The starting design was an antibody Fv that sat against a mostly helical surface of its target, a bacterial VRR-NUC domain-containing protein.

Target sequence: MPGLERDATRWGRRTVTASRCPDDRISEKAFSQLVVDLAHLLGWSVYRTWLSVRSPAGFPDLVLAKPGRPLILAELKSERGRLSPAQEQWLAVLRQVPGIAVFVWRPSDWDAIVAVLQGVGDGAAP

Starting design: VH: DVQLVESGGGLVQPGGSLRLSCTVSGITFRINFFTWVRQAPGKGLEYIGYIYSGDGTNYADSVKGRFTISKDTSKNTVYLQMNSLRAEDTAVYYCARLSLRPRAFDLWGQGTLVTVSS VL: DIQMTQSPSTLSASVGDRVTITCQSSQNINDGNNFSWYQQKPGKAPKLLIYWASRLQSGVPSRFSGSGSGTEFTLTISSLQPDDFATYYCAGYDSGSGFTFGQGTKLEIK

All structures here were computer models, and the effects on binding were predicted from them rather than measured. H: and L: mark the binder's heavy and light chains, and unprefixed residues belong to the target. Numbering is sequential along each chain.

Target Leu41 was surrounded by H:Phe33, H:Tyr50, H:Leu100, H:Arg103 and L:Tyr93, the last also hydrogen-bonding to its backbone. Nearby, H:Arg101 formed a salt bridge with Asp37. In CDR-H2, H:Tyr52 lay against Leu38, Leu42, Val114 and Gln118, while H:Ser53 hydrogen-bonded to Asp111.

## Mutant 1: H:Tyr50Glu

On this prediction, H:Tyr50Glu in CDR-H2 would make binding little different. The tyrosine had rested on Leu41, whereas glutamate found no lasting partner. The binder shifted, bringing H:Arg101 against Gln33 and H:Arg103 against His40, which may have offset the loss. The edit was not kept.

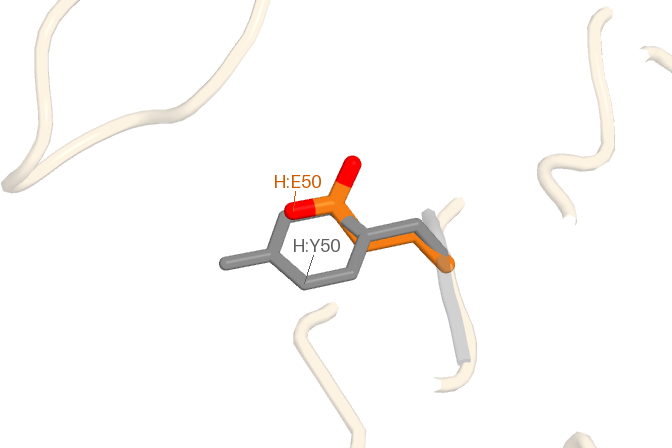
H:Tyr50Glu, with the old binder overlaid on the new pose, the old side chain gray and the new one orange; target residues, blue in close-ups, are too distant to appear here. Dashes in these pictures mark polar contacts in a single prediction; only those that persist from model to model count as bonds in the text.

## Mutant 2: H:Pro102Arg

Predicted binding rose sharply with H:Pro102Arg in CDR-H3. Neither residue held a steady contact with the target, so direct contacts did not explain the gain. As the binder resettled, L:Ser95 met Leu42, and H:Tyr50 and H:Leu100 left Leu41. Removing proline may have freed the loop, or the positive charge may have suited a site rich in aspartates. This mutant became the best design so far.

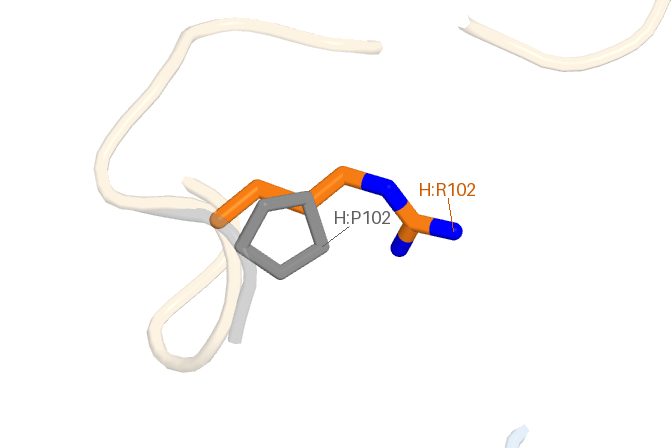
H:Pro102Arg, with the old binder overlaid on the new pose and no target residue near enough to draw.

## Mutant 3: H:Arg30Ile

With H:Arg30Ile in CDR-H1, the binder was expected to bind less tightly. In the best design so far, the arginine formed a salt bridge with Asp23 and a hydrogen bond to the backbone of Pro107. Isoleucine's nonpolar side chain could supply neither and only grazed Trp110, which also lost contact with H:Phe33 as the pose changed. Arginine was retained.

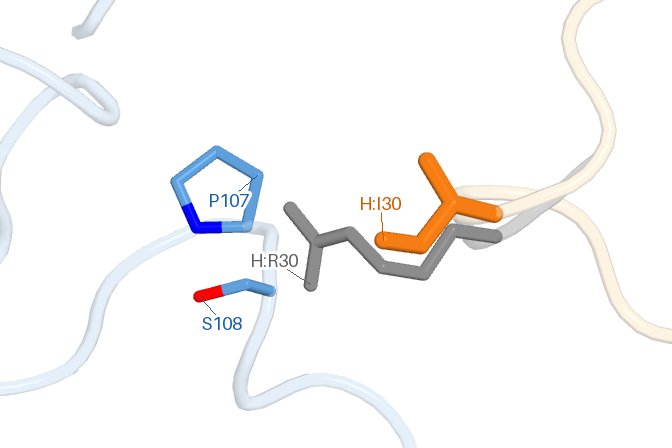
H:Arg30Ile near target Pro107 and Ser108, with the old binder overlaid on the new pose.

## Mutant 4: H:Asp55Glu

The prediction for H:Asp55Glu in CDR-H2 was essentially unchanged binding. The edit lengthened the side chain while keeping its charge, and neither version engaged the target consistently, which probably explains the tolerance. The pose moved and H:Phe33 lost Trp110, without evident cost. Aspartate stayed.

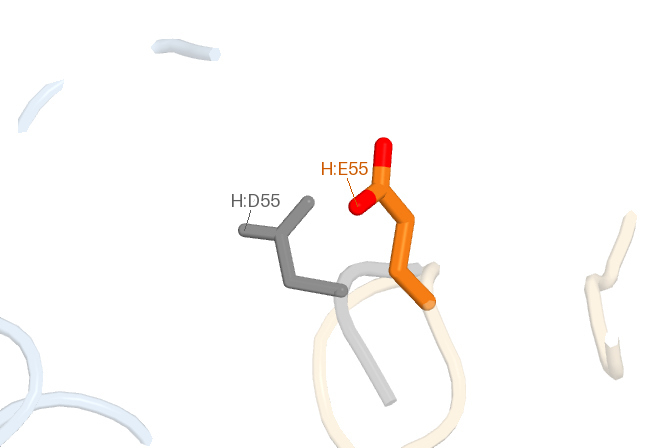
H:Asp55Glu, with the old binder superimposed on the new pose and no target residue within drawing range.

## Mutant 5: L:Ser95Tyr

Modelled binding stayed about level given L:Ser95Tyr in CDR-L3. Serine already touched Leu42, and tyrosine kept that contact while extending to Lys66. The larger ring's extra reach apparently added little, and the edit was left behind.

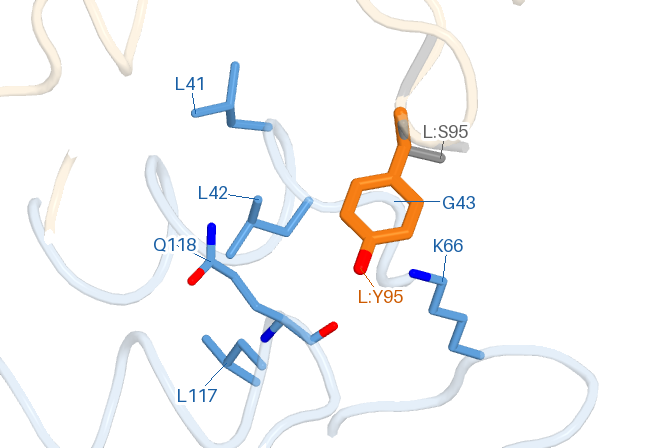
L:Ser95Tyr among target Leu41, Leu42, Gly43, Lys66, Leu117 and Gln118.

## Mutant 6: H:Thr28Ile

With H:Thr28Ile in CDR-H1, the binder was expected to bind about as tightly as before. Threonine had no stable partner, while isoleucine lay against Trp11 in a shifted pose that also brought H:Tyr52 onto Val114. These hydrophobic pairings looked reasonable but brought no clear advantage, so threonine remained.

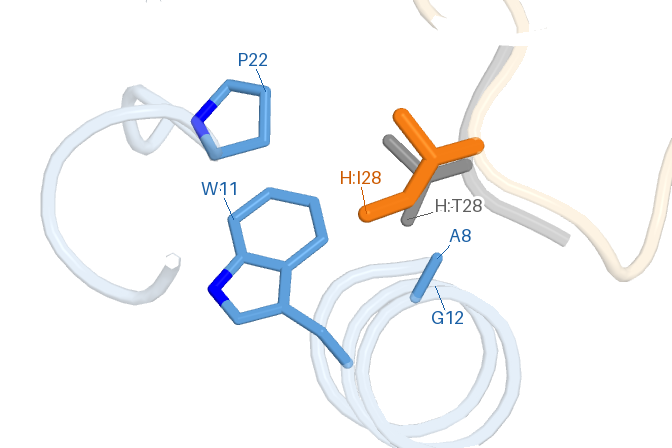
H:Thr28Ile with target Ala8, Trp11, Gly12 and Pro22.

## Mutant 7: H:Arg30Val

On this prediction, H:Arg30Val would weaken binding. Like isoleucine, valine gave up the links to Asp23 and the Pro107 backbone for a glancing touch on Trp110. The binder moved, with H:Tyr52 gaining Val114 and L:Ser95 losing Leu42. A smaller branched hydrocarbon seemed no substitute for arginine's polar contacts either, and the edit was dropped.

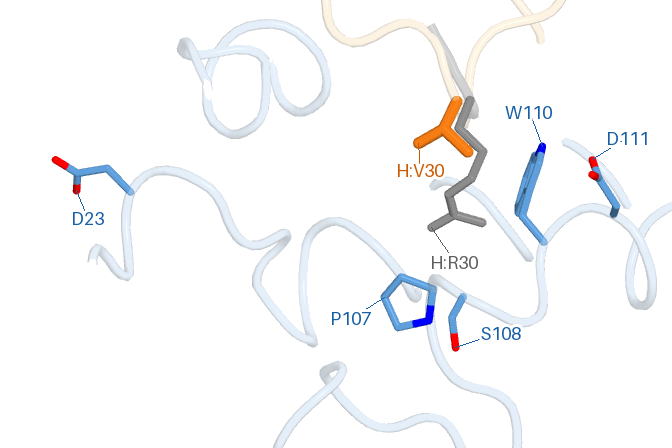
H:Arg30Val with target Asp23, Pro107, Ser108, Trp110 and Asp111.

## Mutant 8: H:Arg30Asp

Computed binding fell with H:Arg30Asp. The same salt bridge and hydrogen bond disappeared, and aspartate merely brushed Trp110, although the altered pose put H:Tyr52 against Val114. A negative charge near Asp23 and Asp111 may have been unfavorable, but the neutral replacements had also fared worse, making the loss of arginine's contacts the likelier shared cause. The edit was not kept.

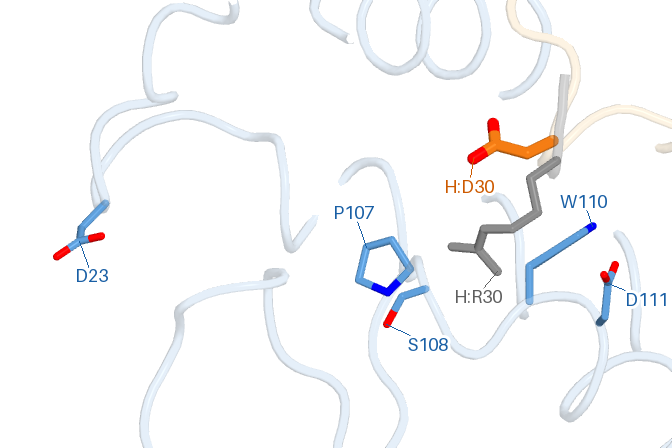
H:Arg30Asp near target Asp23, Pro107, Ser108, Trp110 and Asp111.

## Mutant 9: H:Thr28His

With H:Thr28His, the binder was expected to hold the target about as tightly. Unlike threonine, histidine hydrogen-bonded to Asp23. In the accompanying shift, H:Arg30 met Asp111 and H:Arg103 came off Leu41, so gains and losses may have cancelled. The best design so far was unchanged.

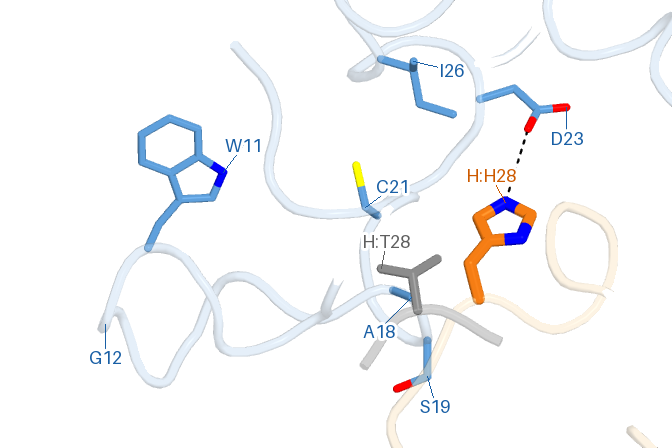
H:Thr28His with nearby target residues including Trp11, Cys21, Asp23 and Ile26.

## Mutant 10: H:Ile31Phe

H:Ile31Phe in CDR-H1 was predicted to make binding stronger. Isoleucine had touched Leu34 and Trp110; phenylalanine kept both and reached Asp23, Ile26 and Pro107. Its broad ring plausibly filled this largely hydrophobic patch more completely.

The pose adjusted as well. H:Arg30 moved its salt bridge to Asp24 while resting against Asp23, H:Thr28 also met Asp23, and H:Phe33 left Trp110. The edit was carried forward alongside H:Pro102Arg.

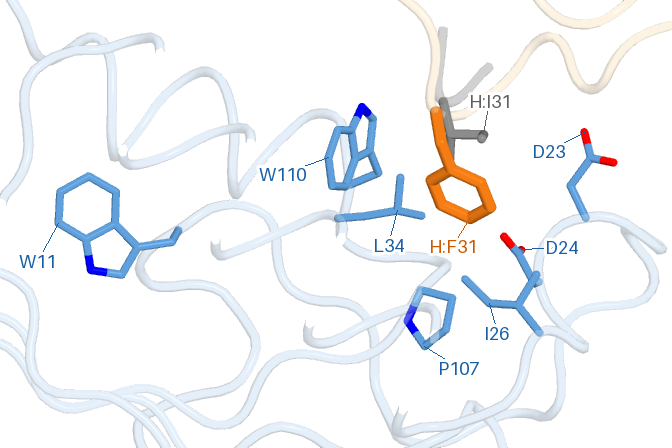
H:Ile31Phe among target Trp11, Asp23, Asp24, Ile26, Leu34, Pro107 and Trp110.

## Mutant 11: H:Thr28Lys

Predicted binding held roughly level with H:Thr28Lys. Lysine lay against Asp23 just as threonine now did, forming no salt bridge despite their opposite charges. Simply placing a positive residue beside the acid appeared insufficient, and threonine was retained.

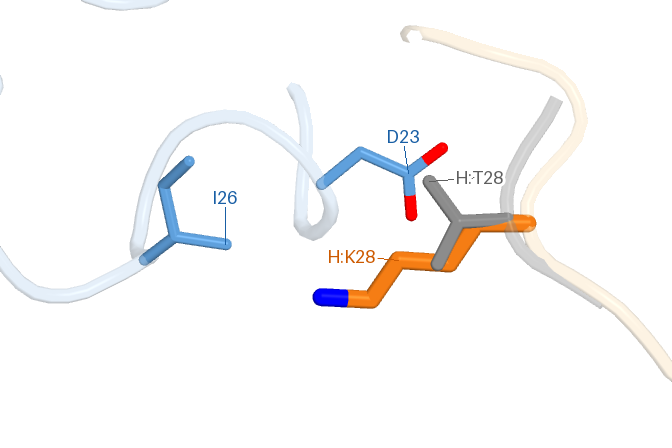
H:Thr28Lys beside target Asp23 and Ile26.

## Mutant 12: H:Tyr52Leu

With H:Tyr52Leu in CDR-H2, the binder was expected to bind more tightly. By this stage the tyrosine no longer had a steady hold on the target. Leucine nestled against Leu41, Leu42 and Val114, and its backbone hydrogen-bonded to Trp110, suggesting that a smaller aliphatic side chain fitted better against these helices.

In the new pose, H:Ser53 met Asp111 and Val114, H:Phe33 traded Leu38 and Leu41 for Trp110, and H:Phe31 left Asp23. This mutant became the best design so far.

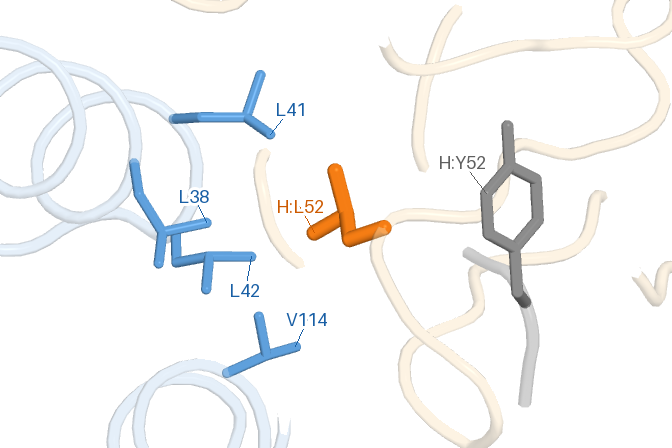
H:Tyr52Leu with target Leu38, Leu41, Leu42 and Val114, the old binder overlaid on the new pose.

## Mutant 13: L:Tyr93Asp

On this prediction, L:Tyr93Asp in CDR-L3 would make binding weaker. Tyrosine had both leaned on Leu41 and hydrogen-bonded to its backbone. Aspartate scarcely reached it, and was probably too short and too polar for that role. H:Leu52 also lost Leu41 and its bond to Trp110, and H:Phe31 lost Pro107. New contacts, including H:Leu98 with Leu41, apparently did not compensate, and tyrosine stayed.

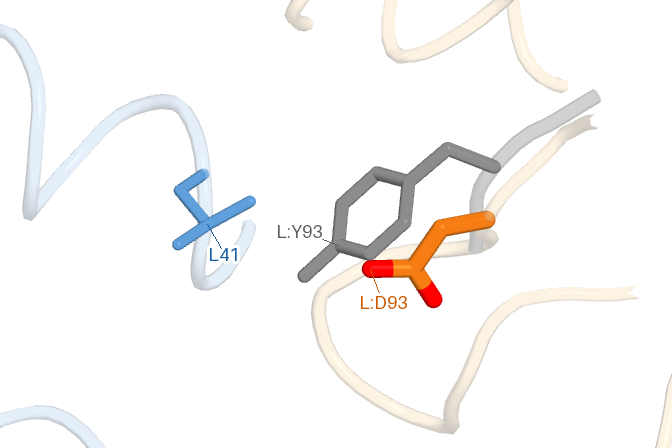
L:Tyr93Asp beside target Leu41.

## Mutant 14: H:Leu100Gly

Modelled binding dropped given H:Leu100Gly in CDR-H3. Leucine had lain against Asp37, Leu38 and Trp110, whereas glycine only skimmed Asp37 and Leu41. Removing the side chain likely left a gap and may have loosened the loop. The binder shifted, with H:Phe33 regaining Leu38 and Leu41 but H:Leu52 losing Leu41 and its bond to Trp110. The edit was not kept.

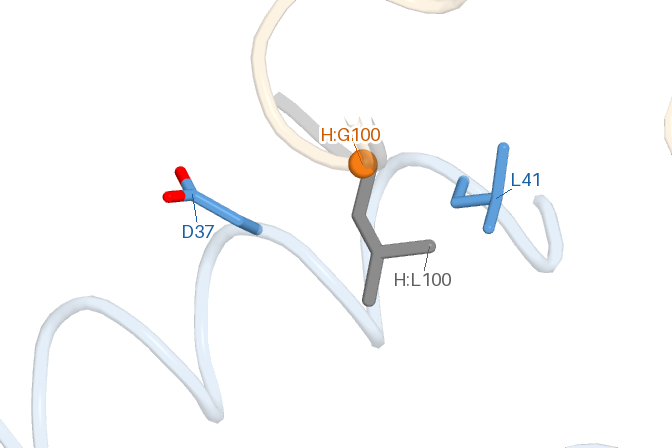
H:Leu100Gly near target Asp37 and Leu41, with the old binder overlaid on the new pose.

## The final design

The overall best design combined H:Pro102Arg, H:Ile31Phe and H:Tyr52Leu, and was predicted to bind far better than the start. Its interface was modelled with confidence.

Final design: VH: DVQLVESGGGLVQPGGSLRLSCTVSGITFRFNFFTWVRQAPGKGLEYIGYILSGDGTNYADSVKGRFTISKDTSKNTVYLQMNSLRAEDTAVYYCARLSLRRRAFDLWGQGTLVTVSS VL: DIQMTQSPSTLSASVGDRVTITCQSSQNINDGNNFSWYQQKPGKAPKLLIYWASRLQSGVPSRFSGSGSGTEFTLTISSLQPDDFATYYCAGYDSGSGFTFGQGTKLEIK

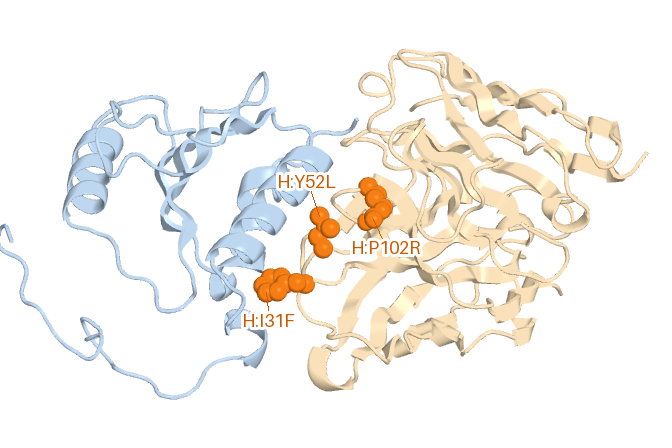
The whole final complex, with the target pale blue, the binder pale orange and the side chains that differ from the start as orange spheres.

## What the target wants

The predictions favored hydrophobic side chains sized to fit the target's helical face: an aromatic ring at H:31 against Ile26, Leu34, Pro107 and Trp110, leucine at H:52 against Leu41, Leu42 and Val114, and leucine at H:100 against Asp37, Leu38 and Trp110. Around these, they favored arginine at H:30, reaching Asp23 or Asp24 and the Pro107 backbone, and tyrosine at L:93, both covering and hydrogen-bonding to Leu41. Arginine was strongly preferred to proline at H:102, apparently for indirect reasons.

The edits tried at H:28, H:50, H:55 and L:95 made little predicted difference, even when they added contacts. The changes to avoid, on these predictions, were short nonpolar or acidic residues at H:30, aspartate at L:93 and loss of the side chain at H:100.